Client: What surface does my binder cover? It is an 81-residue minibinder against an archaeal riboflavin kinase.

Target: MMKKERVYHSTVQLNGTVSSGLGRAHVFMSQPHYQEQFRTILGTTAWPGTLNITVEQDHFIQYIALRNKAGIDTLDADSHSLEQAMNVDVDAFEAMRVRGFLRDGISFGGATAYQAKISHNEQIIECAILIPDLTRHVDVVEVISGPFLRERLGIEDGDNVTLHVGE

Starting binder: MSEELKELRKIFKALFMIQKRIKKAQTKEEAKPANEAFKKLFNENLDKMHDAAEKYGEKELFDVLDEGIEMAEKADDDDFN

Predicted complex (target, then binder):
Amino acid sequence: MMKKERVYHSTVQLNGTVSSGLGRAHVFMSQPHYQEQFRTILGTTAWPGTLNITVEQDHFIQYIALRNKAGIDTLDADSHSLEQAMNVDVDAFEAMRVRGFLRDGISFGGATAYQAKISHNEQIIECAILIPDLTRHVDVVEVISGPFLRERLGIEDGDNVTLHVGE
Amino acid sequence: MSEELKELRKIFKALFMIQKRIKKAQTKEEAKPANEAFKKLFNENLDKMHDAAEKYGEKELFDVLDEGIEMAEKADDDDFN
Repeated sequence: MMKKERVYHSTVQLNGTVSSGLGRAHVFMSQPHYQEQFRTILGTTAWPGTLNITVEQDHFIQYIALRNKAGIDTLDADSHSLEQAMNVDVDAFEAMRVRGFLRDGISFGGATAYQAKISHNEQIIECAILIPDLTRHVDVVEVISGPFLRERLGIEDGDNVTLHVGE
Repeated sequence: MSEELKELRKIFKALFMIQKRIKKAQTKEEAKPANEAFKKLFNENLDKMHDAAEKYGEKELFDVLDEGIEMAEKADDDDFN
């Protein structure tokens, strides 16, 4: 009875559309400092760029919850969304720290990553979402992966994708 | 705004203009020249970014970066000012 344990992971799915908006994370992608850390997160070096996913409104709550776990308090989200996000169980997801550029004890450009999978038309690719410390938007997620996702998945702006966080 | 932050804003605008090309590419070969240009311009100016972070703080550096993003988002590909 007590010896049969089931490991639960909260399911966080983020549905959205591919977009081409600019993001802070893209600034740092090609630097060796970041690529070494991405090797730990992804198991390989990352394509030096990000894929933007504009998240559907019904999934803002789940994204806000992940940002809260990372300790990122840059949100000007409405109070209803913040209250709902407190009910999303994200305890099982590992928030992975990405260290910024350090010189003489001063650092900038830090971020947090969550391992994920992105799916499109039954194709599934391992990836991670990357949330900069000073992120701007509540509705755009930046995605990193080993392959160039637009090419690998054959996707363009406006195409639908799903992010499966923690898996 | 100081002259060094104004210079950084122009640099960030230029970086994000290059990023626009990268984000629209459909193949690695389409993206590769822009990725190399981005890396070169970024590396040439990394010390200026550190100097600004030390002098003004990380938040101020990223506020200037955000201004550069906004300028690049409003510009077409021929506007590098």

Consultant: Its three helices cover two neighboring target patches. One runs from L22 through a helix bearing R24, H26, V27 and F28, with W47 nearby. The other lies on strands carrying F101, R103 and F108. Both offer nonpolar surface beside a positive charge. All structures and outcomes here are computed rather than measured, so real binding may differ.

Client: What does H50N do in the binder's second helix?

Consultant: The predicted effect is negative. H50 rests against target F101, L102, R103 and F108, while the variant has no reliable pose. Asparagine is probably too small and polar to replace a ring there.

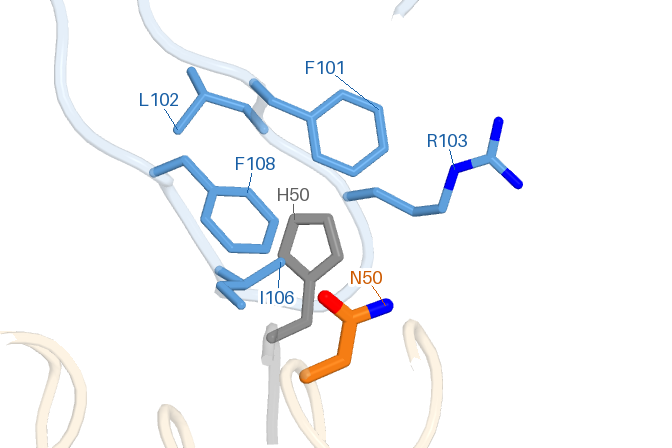
Binder edit H50N beside target F101, R103 and F108, with the old side chain gray, the new one orange and target residues blue. Only one of the repeated predictions is pictured each time, with dashes for its possible hydrogen bonds; a bond that most other predictions lack is treated as absent in the text.

Client: And A53F in the second helix with I69Q in the third?

Consultant: That variant scores below the start. A53 touches target F108, and I69 lies against target L22 and R24. With both edits, the binder's placement is uncertain. Crowding at 53 or lost nonpolar contact at 69 could be responsible.

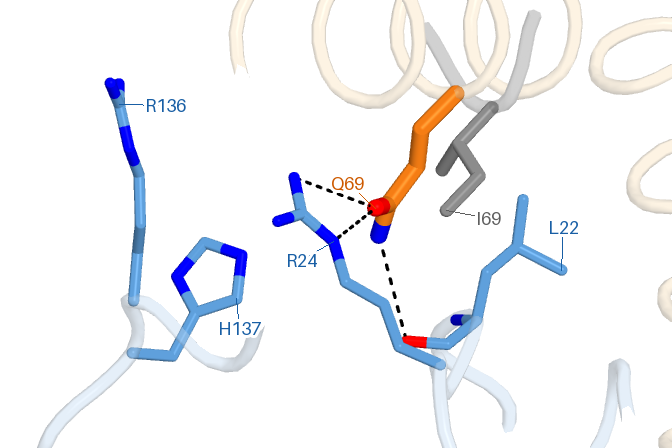
Binder edit I69Q near target L22, R24 and R136.

Client: What about Q19H in the first helix with L61M in the third?

Consultant: It scores far below the start. Q19 meets target H26 and L61 meets target F108, but no dependable pose shows where their replacements go. Both edits change side-chain shape, and I cannot tell which matters more.

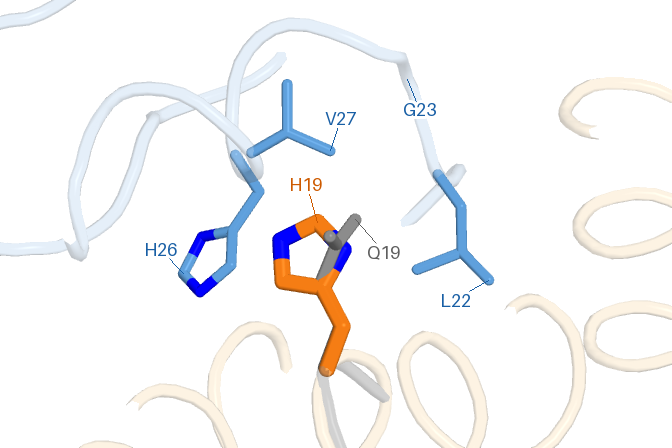
Binder edit Q19H near target L22, G23, H26 and V27.

Client: How do M49R and L61V fare together?

Consultant: Their predicted effect is strongly negative. M49 and L61 reach target F108 from the second and third helices, and the variant cannot be placed with confidence. Adding a charge and shortening a side chain may spoil the greasy enclosure around that ring.

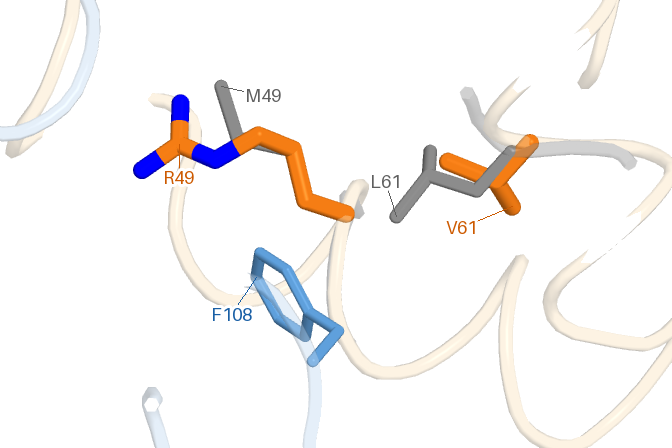
Binder edits M49R and L61V beside target F108, overlaid on the earlier design's pose.

Client: What about E58Y and E73D, both in the third helix?

Consultant: The pair scores below the start. E58 contacts target F108 and L134 and hydrogen-bonds to the backbone of G109, while E73 touches target L22. The new pose is uncertain. Tyrosine may lose that hydrogen bond, or the shorter aspartate may lack reach.

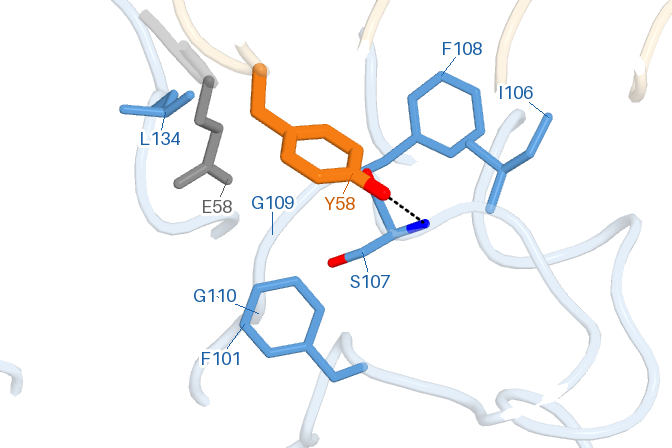
Binder edit E58Y near target F108, G109 and L134.

Client: And E58L with K20Q in the first helix?

Consultant: This scores far below the start, with no trustworthy pose. K20 originally leans on target L22. Leucine at 58 removes a negative charge near target D133, but its side chain cannot hydrogen-bond to G109. That may be a poor trade, though K20Q could also contribute.

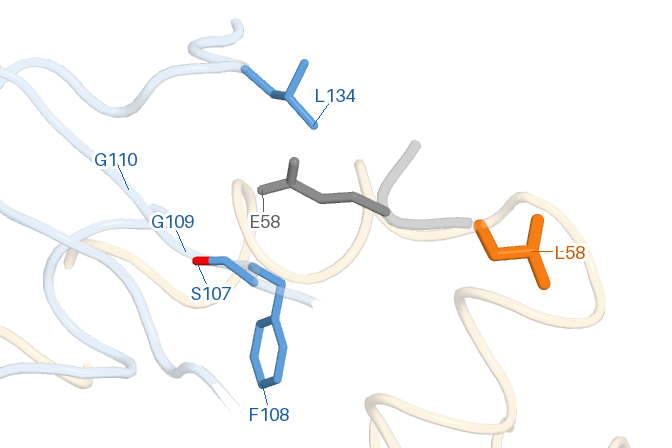
Binder edit E58L near target F108, G109 and L134, overlaid on the earlier design's pose.

Client: What happens with H50F?

Consultant: The predicted effect is positive, making this the best design so far. F50 keeps histidine's contacts with target F101, L102, R103 and F108 and adds I106, although binder E54 loses its salt bridge to R103. Taken with H50N, this suggests that the patch prefers a large nonpolar ring.

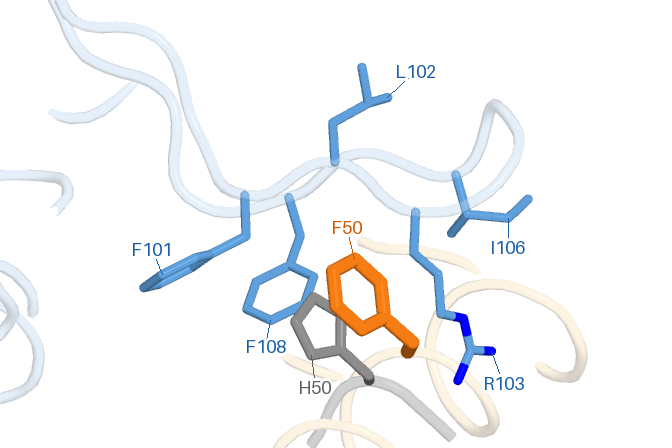
Binder edit H50F among target F101, L102, R103, I106 and F108.

Client: Keeping F50, what do K28E in the second helix and I69M do?

Consultant: The variant scores far above the best design so far, and both edits are kept. E28 retains contact with target W47, adds F148, and hydrogen-bonds through its own backbone to target E151, despite their like charges. M69 touches target L22 but loses isoleucine's contact with R24.

Elsewhere, binder Q19 gains contact with target L22 and swaps a hydrogen bond from the backbone of H26 to that of G23, and binder I22 reaches H26. Binder K23 and E73 lose hydrogen bonds to the target backbone. The gain may reflect this wider adjustment, and this variant alone cannot credit either edit.

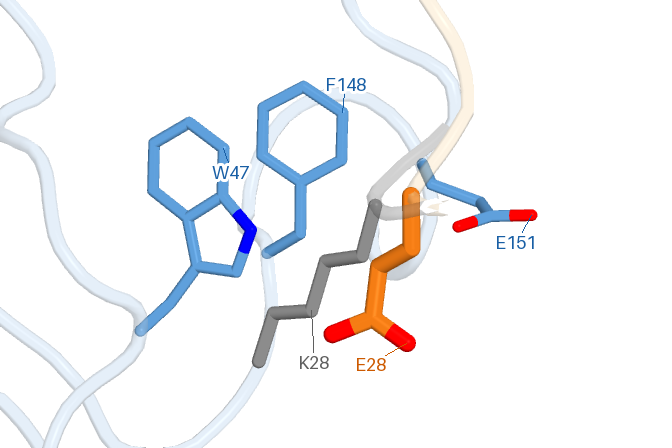
Binder edit K28E near target W47, F148 and E151, with the old binder overlaid on the new pose.

Client: How does F62V in the third helix compare?

Consultant: It scores below the best design so far. F62 spans target R24, F28, F108, G109 and L134, whereas valine reaches only L134. The large ring seems useful because it joins the two patches.

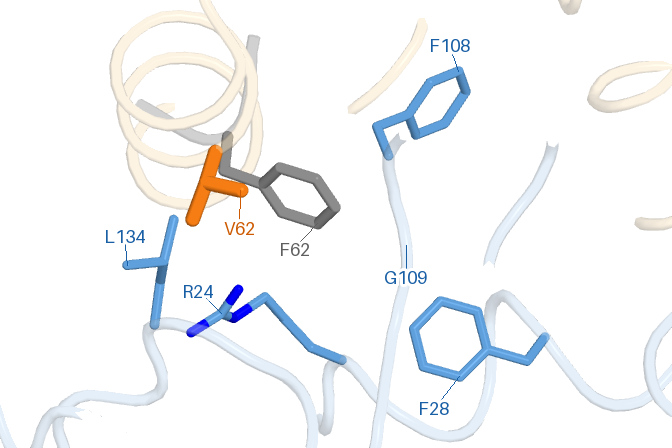
Binder edit F62V among target R24, F28, F108, G109 and L134.

Client: And Q26F, in the loop after the first helix?

Consultant: Its predicted effect is negative. In the best design so far, Q26 hydrogen-bonds to the backbone of target I155. Phenylalanine only grazes target F148 and E151, apparently too little to repay the lost bond.

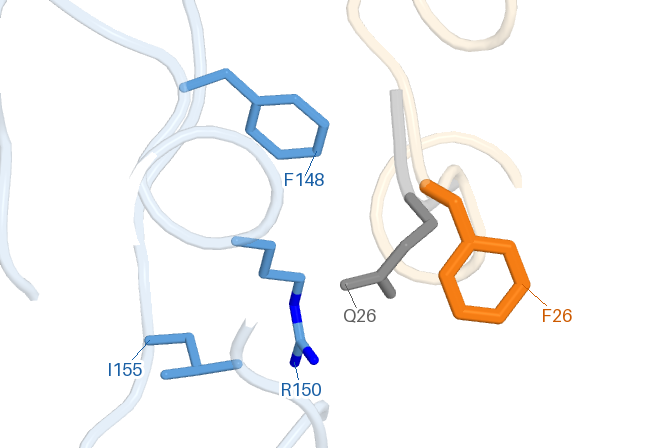
Binder edit Q26F near target F148, R150 and I155.

Client: What does D51S do in the second helix?

Consultant: It scores below the best design so far. D51 forms a salt bridge with target R103, while serine makes no lasting contact with the target. Losing that charge pair is the likely cost.

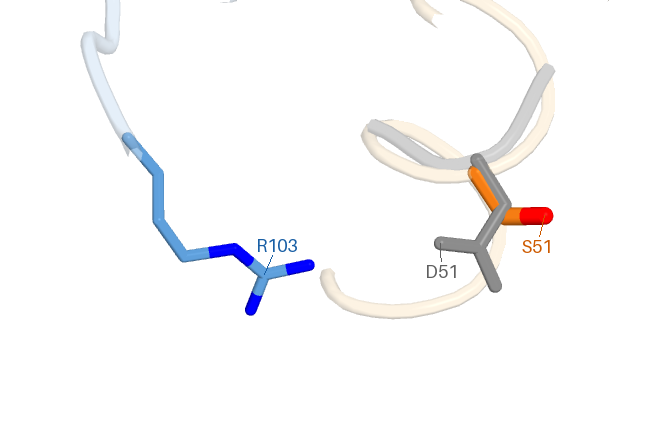
Binder edit D51S beside target R103.

Client: What about T27I in the loop with N43D in the second helix?

Consultant: The predicted effect is positive, and both are carried forward. Position 27 still touches target E151, and position 43 still hydrogen-bonds to target Q31. These unchanged contacts do not explain the gain or show which edit supplies it.

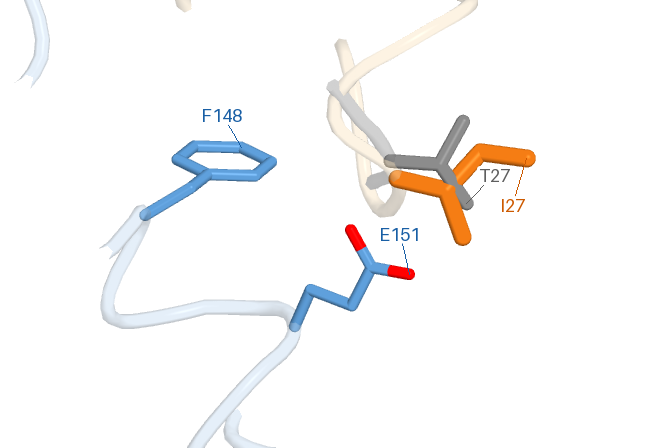
Binder edit T27I near target F148 and E151.

Client: How about F42I in the second helix with D66W in the third?

Consultant: The predicted effect is strongly negative. F42 nestles among target V27, F28, Q31 and F101, and D66 forms salt bridges with target R24 and R136. The variant has no convincing pose. Isoleucine offers less surface and tryptophan has no charge, so either could hurt.

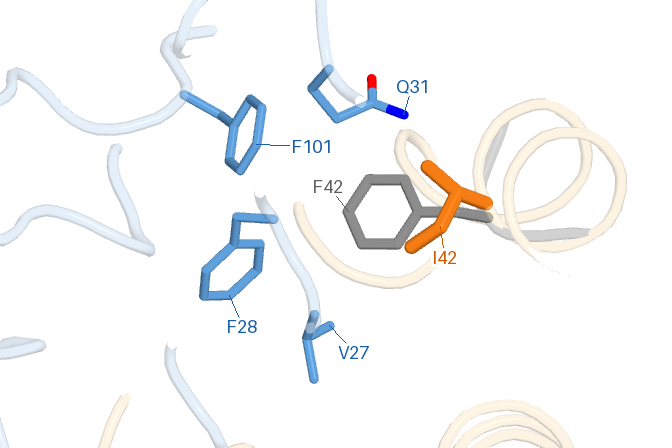
Binder edit F42I among target V27, F28, Q31 and F101, overlaid on the earlier design's pose.

Client: And M49E with E58V?

Consultant: That scores far below the best design so far. Both positions go from close contact with target F108 to merely brushing it, and valine loses the hydrogen bond to target G109. The binder shifts, and its first helix loses contacts with target H26, V27 and W47. A looser fit around F108 may unsettle the wider interface.

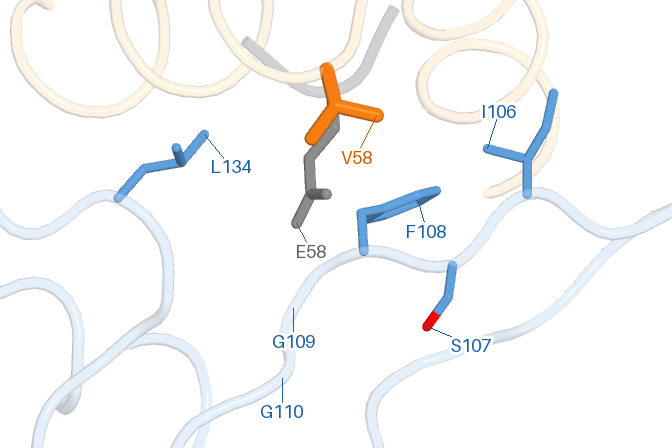
Binder edit E58V near target S107, F108, G109 and L134.

Client: What do F42P and M69Y give?

Consultant: A strongly negative predicted effect. F42 sits in the target's V27, F28 and F101 cluster, and M69 now meets target L22 and R24. Neither replacement can be located reliably. Proline removes the aromatic ring and tends to disrupt helices, though tyrosine's bulk may matter too.

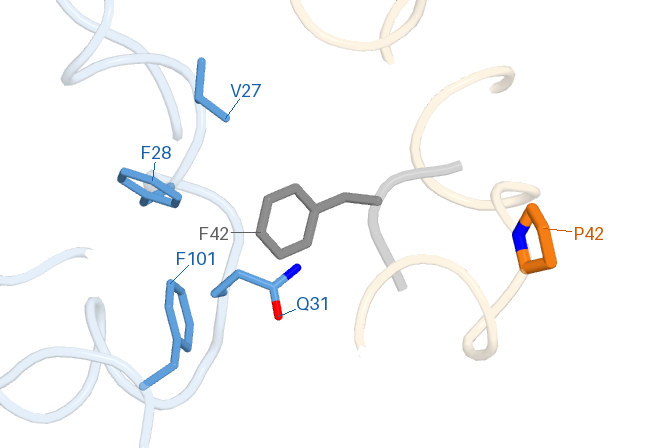
Binder edit F42P among target V27, F28, Q31 and F101, overlaid on the earlier design's pose.

Client: What does E28K do alone?

Consultant: Restoring lysine scores below the best design so far, so E28 stays. K28 touches target W47 and F148 but lacks the backbone hydrogen bond to target E151. This isolates a benefit from glutamate, although charge alone would favor lysine near E151. Backbone placement may count for more here.

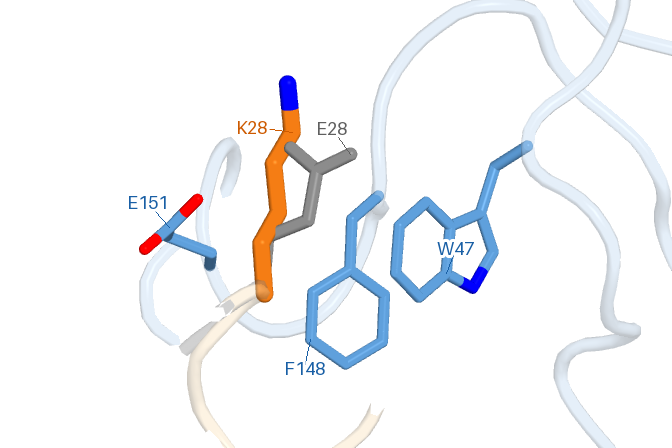
Binder edit E28K near target W47, F148 and E151.

Client: And M49H with D51E?

Consultant: The variant scores far below the best design so far. H49 still contacts target F108, but E51 loses aspartate's salt bridge to target R103. Binder I22, K23 and Q26 also lose contacts with target W47, H26 and R150, respectively. Side-chain length may matter at 51, and histidine may be too polar at 49, but the pair does not separate these effects.

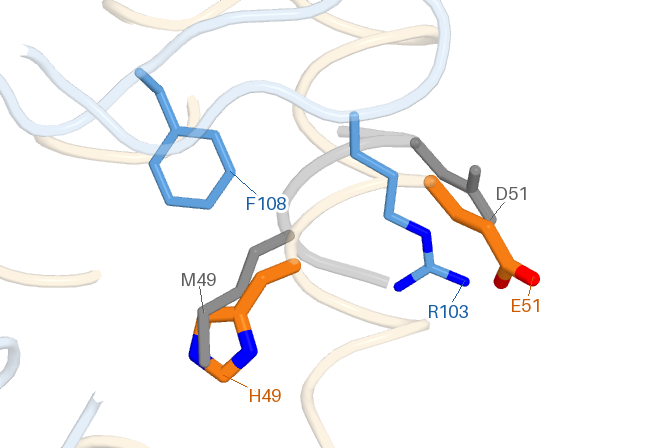
Binder edits M49H and D51E beside target R103 and F108.

Client: Which design is best overall?

Consultant: The one carrying T27I, K28E, N43D, H50F and I69M. It scores far above the start, and its interface is predicted with confidence.

Final binder: MSEELKELRKIFKALFMIQKRIKKAQIEEEAKPANEAFKKLFDENLDKMFDAAEKYGEKELFDVLDEGMEMAEKADDDDFN

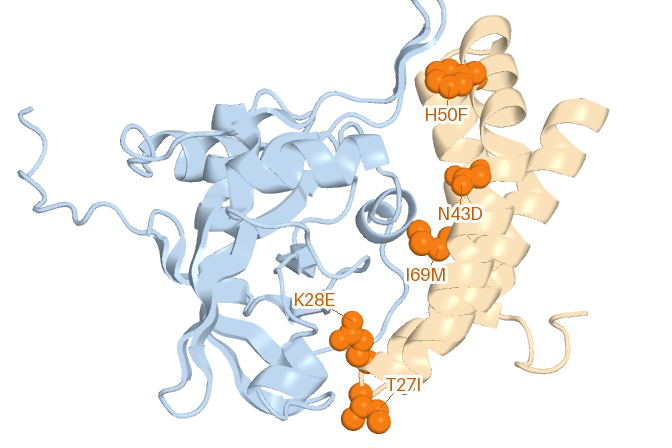
The final complex, with the target pale blue, the binder pale orange and side chains that differ from the start as orange spheres.

Client: So what does this target want from a binder?

Consultant: The predictions favor a nonpolar center with aromatic rings at binder positions 50 and 62, one on the target's strands and the other bridging both patches. Single edits support both. Binder F42 against target V27, F28 and F101, and binder M49 and L61 around target F108, also look worth keeping, though that evidence comes from paired edits. Binder F16 and M69 cover target L22.

Around that center, they favor well-placed polar groups on the binder: aspartate at 51 for target R103, glutamine at 26 for the backbone of target I155, and glutamate at 28 beside target W47 and E151. Less directly, they support binder D66 facing target R24 and R136, and binder E58 bonding to target G109.

They argue against shrinking the central rings, putting charged or polar side chains at 49, placing proline within the second helix, and trading a hydrogen bond or salt bridge for nonpolar bulk.